# Design review: a minibinder against 8-oxo-dGTP diphosphatase

The target is 8-oxo-dGTP diphosphatase from Bacillales.

Target sequence: MSEQITYKIWTVCMVQKGDEVLLLNRQHDDFKGFIPPGGKVDFPESIAEGAIREVKEETGLTVRNLVYKGLYEYVNPVRKKRYMIYNYITDDFTGELIEHSKEGKPSWIKISEAMHLPMQHSIRRRFPLFFEEGTFEIHVEWDEANNREGDVSIKRT

Starting binder: SEEEEKARALARAQELQALIARFEKMNTEEKKAAMRRYQAAFSKANGGGDGGFSPSGETDFDEDDIKDFHEYLTEQAAINLKRAQ

This is the structural model for those sequences.
């Protein structure tokens, strides 16, 4: 009997205009907070193609020249599940913002102000790393027995 | 106390078992909505933190996510039953 490890591939793409970044204000359900554009990578598209598609769907913008920033992993050893979240940044975009998406209203927000907005912990943890040179690798192990985060590793690569 | 913690674990296990039973009777869209409510409640209880079932905050669930959620609830119920003993 084999136990399969489940992999979930996600992407996030930070879009930057000068000192502003594009964030979605999620107000459409019980979960609230600011997030960059992103979502699941659809098989068989490449991860970068998924990022571009998600930006277009959620913001209306067409992006190019994505710069890879890092990998955020969430690992649950008990359930044999690994989320791999690939993170990009770009300032190369065309088009006009849509007024609303299912993921919330896209808005340009100054980076200095964005750092104080409500965000999921995983987004807040990696947010400043998008603006450093180089890449990051973050590995979070879930402690199923205690229903909380276990070991966390943050590396600049 | 130990007795109070065992009682809380038993109550939690019973809550989870009831949720599992209801979840199994739901159609696909009802299941996704229940998962969103659970995730939001978990995040609020943990100060907006990630974790529990879905670490990414994603709410666009698919059939694999539904299966994963059912397994998650089952494991949590088992953990609490063991603590209650």
């Amino acid at each position: 009997m084999s136990e399969q490890i489940t992999y979930k591939i996600w992407t996030v793409c930070m879009v930057q205009k000068g000192d502003e970044v594009l964030l979605l204000n999620r107000q459409h359900d019980d979960f609230k907070g600011f997030i960059p554009p992103g979502g699941k990578v659809d098989f068989p598209e490449s991860i970068a193609e998924g990022a571009i598609r998600e930006v277009k769907e959620e913001t209306g913008l067409t992006v190019r020249n994505l710069v890879y920033k890092g990998l955020y992993e969430y690992v649950n050893p008990v359930r044999k599940k690994r989320y791999m979240i690939y993170n990009y940044i770009t300032d190369d975009f065309t088009g006009e913002l849509i007024e609303h998406s299912k993921e919330g209203k896209p808005s340009w927000i100054k980076i200095s102000e964005a750092m104080h907005l409500p965000m999921q912990h995983s987004i807040r943890r990696r947010f400043p790393l998008f603006f450093e040179e180089g890449t990051f690798e973050i590995h979070v192990e879930w402690d199923e027995a205690n229903n909380r985060e276990g070991d966390v590793s943050i590396k600049r690569t | 106390s130990e007795e109070e913690e065992k009682a809380r674990a038993l109550a939690r296990a019973q809550e989870l078992q009831a949720l599992i039973a209801r979840f199994e009777k739901m159609n696909t869209e009802e299941k996704k909505a229940a998962m969103r409510r659970y995730q939001a409640a978990f995040s609020k209880a943990n100060g907006g933190g990630d974790g529990g079932f879905s670490p990414s905050g994603e709410t666009d669930f698919d059939e694999d996510d539904i299966k994963d959620f059912h397994e998650y609830l089952t494991e949590q119920a088992a953990i609490n039953l063991k603590r209650a003993q």

Nothing here rests on measurement: every structure and every effect on binding is a prediction.

## The central loop and its flanking helices

With G49T installed, the binder is predicted to bind about as well as the starting design. Gly49, in the binder's central loop, only grazes target His121, while threonine packs against it. The added contact brings no evident advantage, and the starting design remains the incumbent.

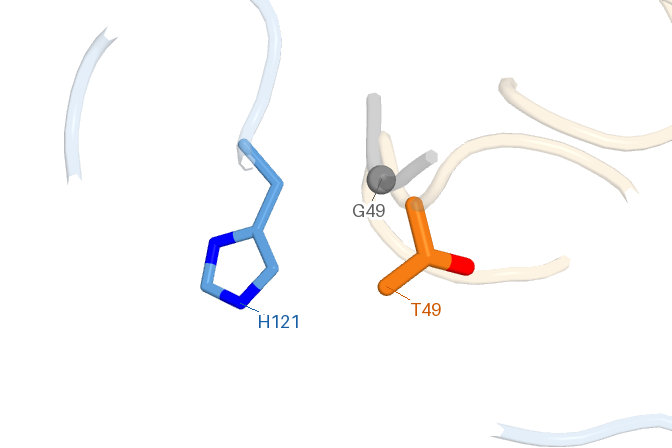
G49T beside target His121, with the old side chain in gray, the new one in orange and the target in blue. The close-ups each come from a single predicted structure, whose polar contacts are dashed; the description keeps to bonds found in a majority of the models.

The S56D swap helps predicted binding. Ser56 of the loop sits loosely near target Trp10, Ile85 and Gln120. Aspartate hydrogen-bonds to target Ser122 through both backbone and side chain, packs against Ile123 and forms a salt bridge with Arg126. Pairing a carboxylate with that arginine probably drives the gain, although contacts around binder residues 50 to 52 also rearrange. The swap is carried forward.

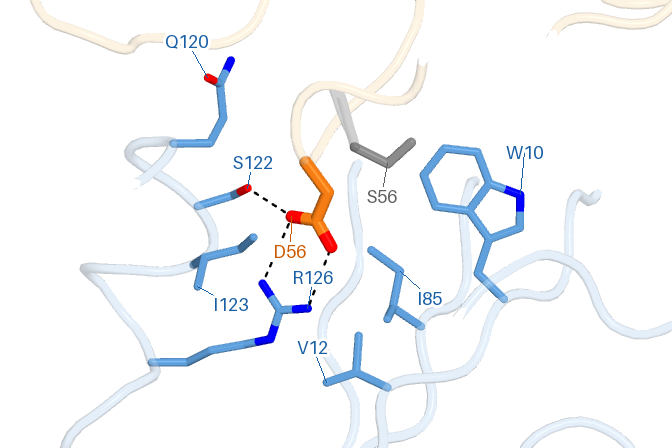
S56D among target Trp10, Ile85, Gln120, Ser122, Ile123 and Arg126.

The F42Y variant far outperforms the incumbent in modelled binding. Phe42, in the binder's second helix, rests against target Trp142. Tyrosine keeps that packing and adds a hydrogen bond to the backbone of target Asn147, so its hydroxyl seems to anchor a ring that already fits. This variant becomes the incumbent.

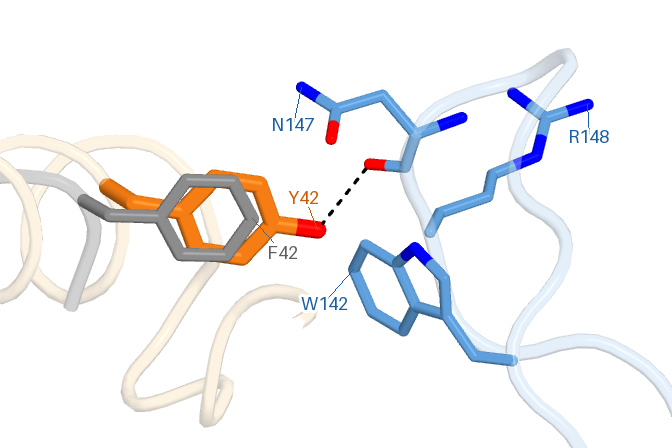
F42Y with target Trp142, Asn147 and Arg148.

With Y72E in place, the design is expected to be a far inferior binder. Tyr72, in the binder's third helix, lies against target Arg79 and Asn147 and hydrogen-bonds to the latter. The glutamate variant cannot be placed reliably on the target, so its contacts are unknown. Loss of the ring's broad packing surface is a plausible cause, and tyrosine stays.

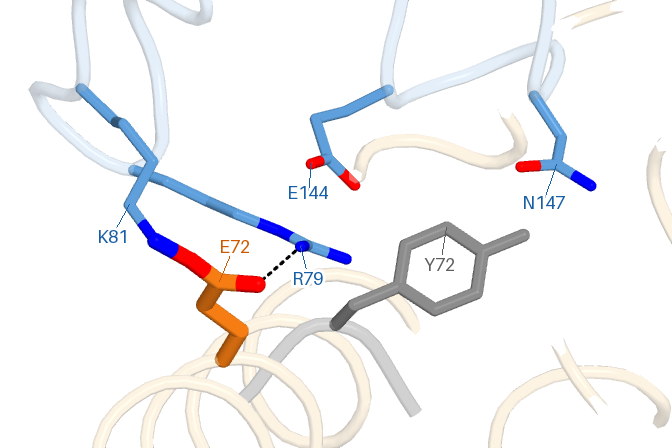
Y72E with target Arg79, Lys81, Glu144 and Asn147.

The G52Q swap hurts computed binding. The backbone of binder Gly52 hydrogen-bonds to target Arg79, whereas glutamine bonds to target Asn76 and leans on Trp142. Elsewhere in the loop, binder Gly49 and Phe53 lose their backbone bonds to target Gln120 and Tyr83, respectively. The new side chain appears to make its contacts at its neighbours' expense, and it is dropped.

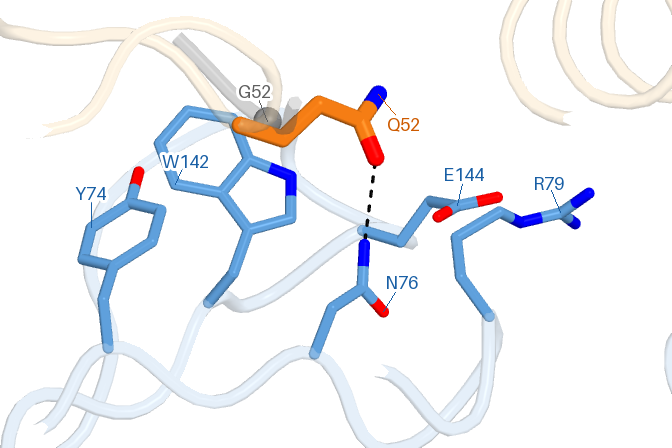
G52Q near target Tyr74, Asn76, Arg79 and Trp142.

The G57Q variant's predicted binding falls far short of the incumbent's. Binder Gly57 makes a backbone hydrogen bond to target Arg26. Glutamine trades it for packing on target Ile85 and a hydrogen bond to Arg126, while the binder's Gly48 and Gly49 segment loses backbone bonds to target Gln120 and His121. The loop probably has to shift to make room for a side chain here. Glycine is retained.

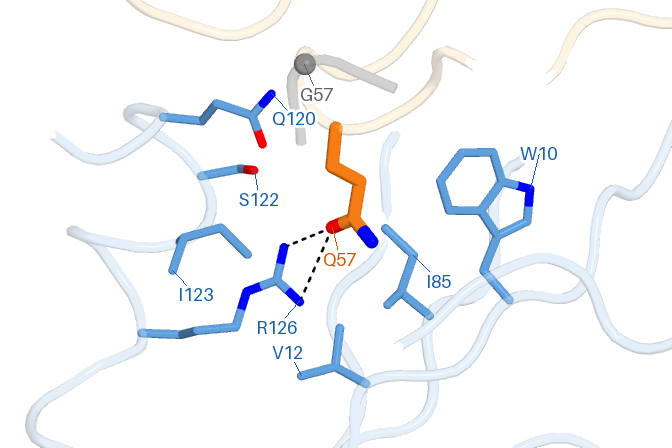
G57Q among target Trp10, Ile85, Gln120 and Arg126.

## Around the target's basic patch and Tyr83

With E71D installed, the design is predicted to be a roughly equivalent binder. Glutamate and aspartate at this third-helix position both make only glancing contact with target Arg79, so shortening the acid seems to disturb little. This step leaves the incumbent unchanged.

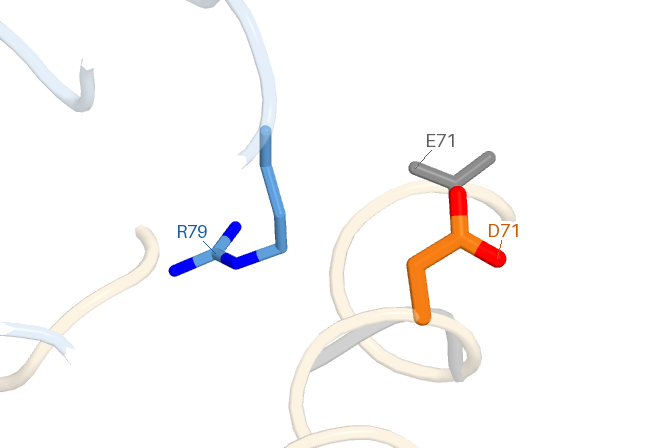
E71D beside target Arg79.

The S54H swap badly hurts modelled binding. Ser54 of the binder's loop just brushes target Tyr74 and Tyr83, while histidine presses against target Trp10 and Tyr83. Binder Gly48 loses its bonds to target Gln120 and His121, and binder Asp50 loses its bond to Gln120. As with G57Q, extra bulk may unseat another stretch of the loop. Serine stays.

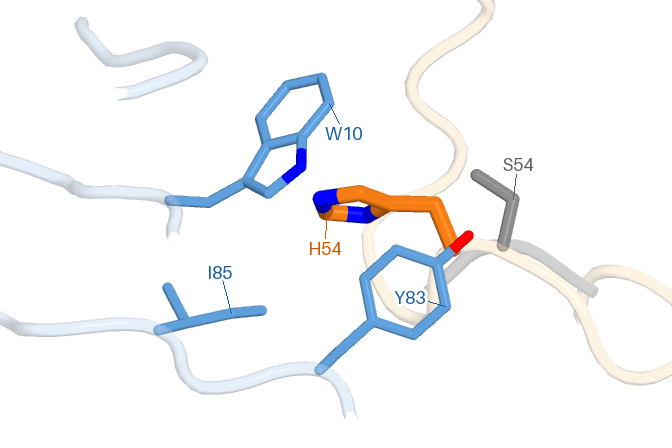
S54H with target Trp10, Tyr83 and Ile85.

The D62E variant underperforms the incumbent in computed binding. Asp62, at the end of the binder's loop, forms salt bridges with target Lys8 and Lys40, and glutamate keeps only the Lys40 pairing. Binder Asp64 and Asp68 pick up Lys8, but Asp68 lets go of target Arg79. Since the charge is unchanged, side-chain reach is the likely issue, and the swap is set aside.

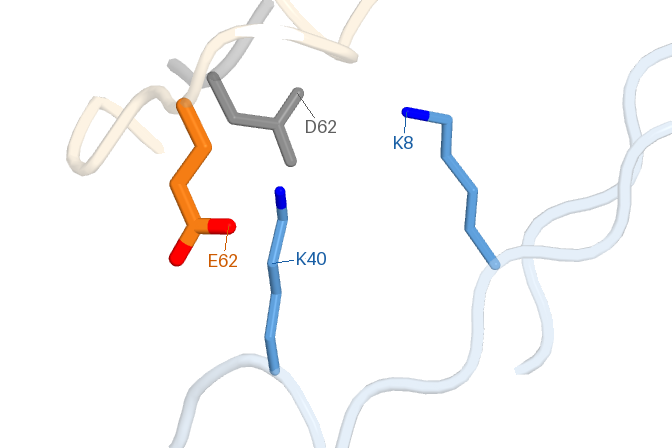
D62E with target Lys8 and Lys40.

With G49T and D68Y together, the design is expected to be a much poorer binder. Binder Thr49 lacks the backbone bond to target Gln120 that glycine makes in the incumbent. In the third helix, Asp68 forms salt bridges with target Arg79 and Lys81, whereas tyrosine merely rests on Arg79. Binder Asp60, Asp62 and Asp65 also lose their bonds to target Lys40. G49T is neutral in the first step, which points toward the lost charge, but the background has changed and D68Y is not tested alone. Neither swap is kept.

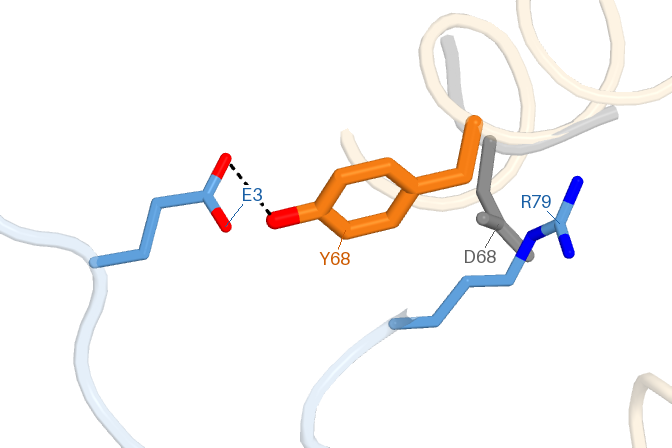
D68Y near target Glu3 and Arg79, with the old binder laid onto the new pose.

## The pocket beside target Trp10

The E58R swap helps predicted binding. The binder's Glu58 lies against target Trp10, close to the like charge of target Glu103. Arginine keeps the Trp10 contact, extends along target Ile35 and Gly38, hydrogen-bonds to the backbones of Pro36 and Gly38, and forms a salt bridge with the target's own Glu58. A long, positive hydrogen-bond donor appears to suit this acidic pocket, replacing repulsion with attraction. The variant becomes the incumbent.

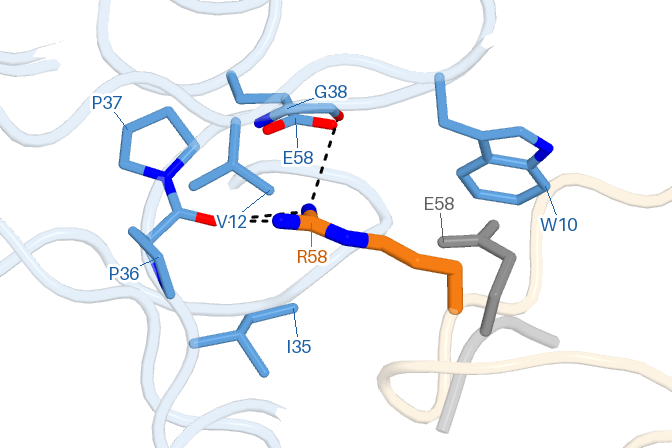
E58R among target Trp10, Ile35, Pro36, Gly38 and Glu58.

The variant carrying D56S and R58Y trails the incumbent in modelled binding. Binder Ser56 touches target Trp10 but gives up aspartate's contacts with Ser122, Ile123 and Arg126. Binder Tyr58 occupies the pocket and bonds to the backbone of target Pro36, yet lacks the bond to Gly38 and the salt bridge to target Glu58. Each swap removes a charge pair, so either could contribute, and both are discarded.

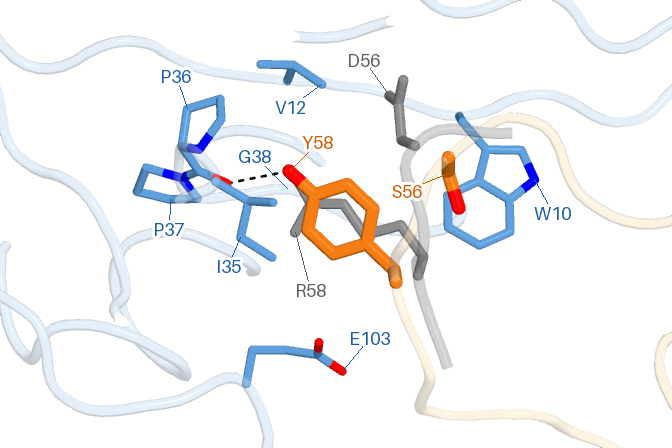
R58Y and D56S with target Trp10, Ile35, Pro36, Gly38 and Glu103.

## The surfaces around target Trp142 and Arg79

With Y42S installed, the design is predicted to be a far inferior binder. Binder Tyr42 packs against target Trp142 and bonds to the backbone of Asn147, while serine holds no lasting contact with the target. Read alongside F42Y, this suggests that the hydroxyl is useful when a ring carries it far enough out. Tyrosine stays.

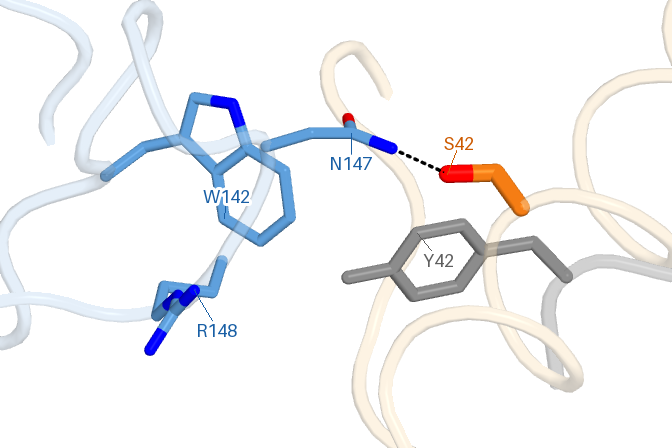
Y42S with target Trp142, Asn147 and Arg148.

The paired D68L and E71F swaps severely hurt computed binding. In the incumbent, Asp68 forms salt bridges with target Arg79 and Lys81, which binder Glu71 only skims. No dependable bound arrangement emerges for the variant, so there are no new contacts to inspect. Hydrophobic side chains plausibly match this basic patch poorly, though the step cannot separate the two swaps. The incumbent stands.

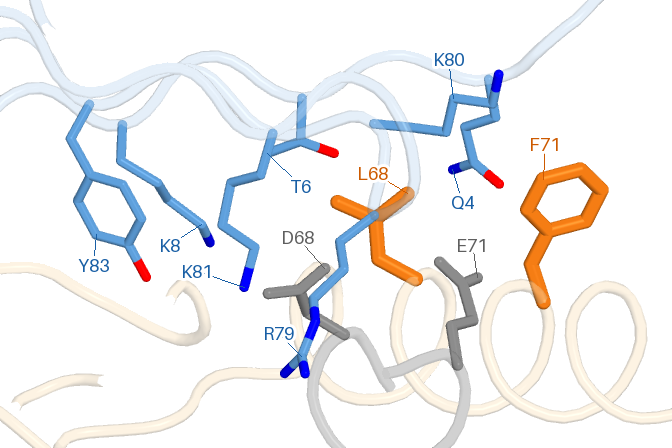
D68L and E71F with target Lys8, Arg79, Lys81 and Tyr83.

The variant with G51L and E75N outperforms the incumbent in predicted binding. Leu51 in the binder's loop preserves glycine's backbone bond to target Tyr74 and adds packing against Trp142. In the third helix, Glu75 sits against target Glu144, and asparagine keeps that contact while adding a hydrogen bond. The gain could come from hydrophobic burial, from removing an acid next to an acid, or from both. The swaps are carried forward together.

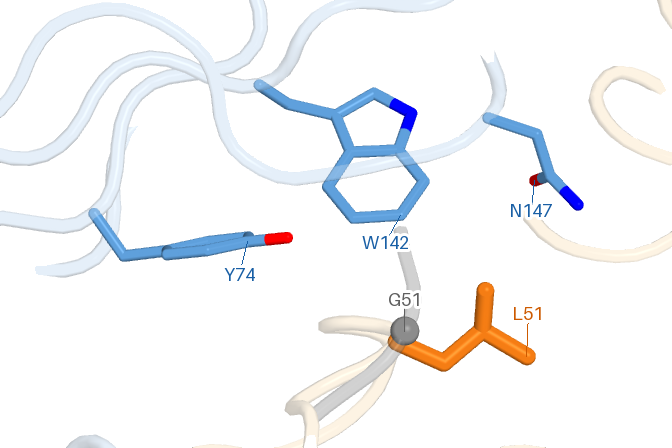
G51L with target Tyr74, Trp142 and Asn147.

## The loop near target Lys40 and Glu103

With D60L in place, the design is expected to be an inferior binder. Binder Asp60 makes a backbone hydrogen bond to target Lys40, while leucine loses it and only brushes target Lys102 and Glu103. Binder Tyr42 also slips off target Trp142, and binder Asp68 loses its salt bridge to target Arg79. Because the bond lost at position 60 involves the backbone, the effect may act through loop shape. Aspartate is retained.

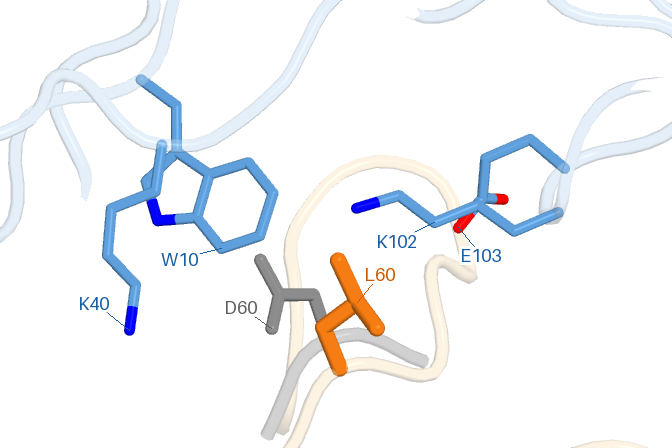
D60L near target Trp10, Lys40, Lys102 and Glu103.

The R58Y swap, on its own, hurts modelled binding. Tyrosine packs broadly against target Trp10, Val12, Ile35, Gly38 and Glu103 and keeps the bond to the Pro36 backbone. It lacks arginine's salt bridge to target Glu58 and its bond to the Gly38 backbone. Wider packing apparently cannot replace those polar interactions, and arginine stays.

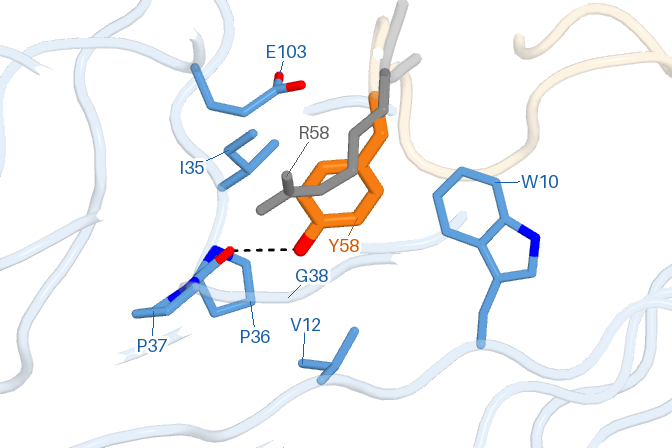
R58Y among target Trp10, Val12, Ile35, Pro36, Gly38 and Glu103.

## The interface as a whole

The best design overall carries F42Y, G51L, S56D, E58R and E75N. It is predicted to bind far better than the start, and its interface is modelled with confidence.

Final binder: SEEEEKARALARAQELQALIARFEKMNTEEKKAAMRRYQAAYSKANGGGDLGFSPDGRTDFDEDDIKDFHEYLTNQAAINLKRAQ

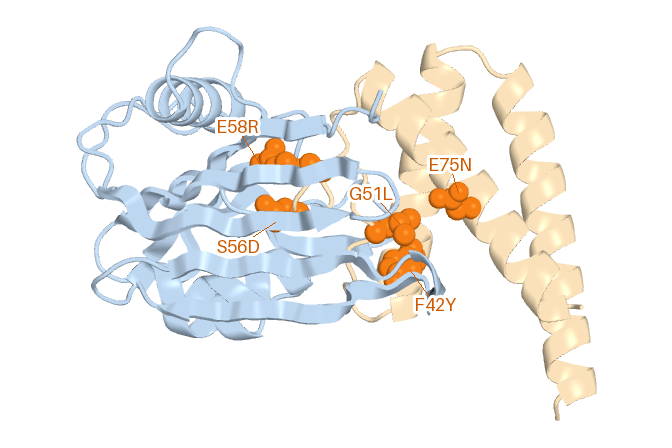
The whole final complex, with the target in pale blue, the binder in pale orange and the side chains that differ from the start as orange spheres.

The predictions favor a loop whose charges complement the target site by site. Binder position 56 prefers aspartate, facing target Ser122 and Arg126. Position 58 prefers arginine to glutamate or tyrosine, reaching past target Trp10 to Glu58. The basic patch of target Lys8, Lys40, Arg79 and Lys81 is met by binder Asp62, Asp64, Asp65 and Asp68, although positions 64 and 65 are never varied here.

On the helices, the predictions favor tyrosine at binder positions 42 and 72, where the rings pack against target Trp142 and Arg79, respectively, and each hydrogen-bonds to Asn147. Binder Leu51 against target Trp142 and binder Asn75 beside target Glu144 are supported only as a pair. Threonine at binder position 49 and aspartate at 71 make little computed difference as single swaps.

The models argue against enlarging binder Gly52, Ser54 or Gly57, where each bigger side chain tried gains local contacts while the loop loses backbone bonds elsewhere. They also disfavor lengthening binder Asp62, putting leucine at position 60, replacing either tyrosine with a smaller polar residue, and combinations that trade Asp68 for a bulky uncharged side chain.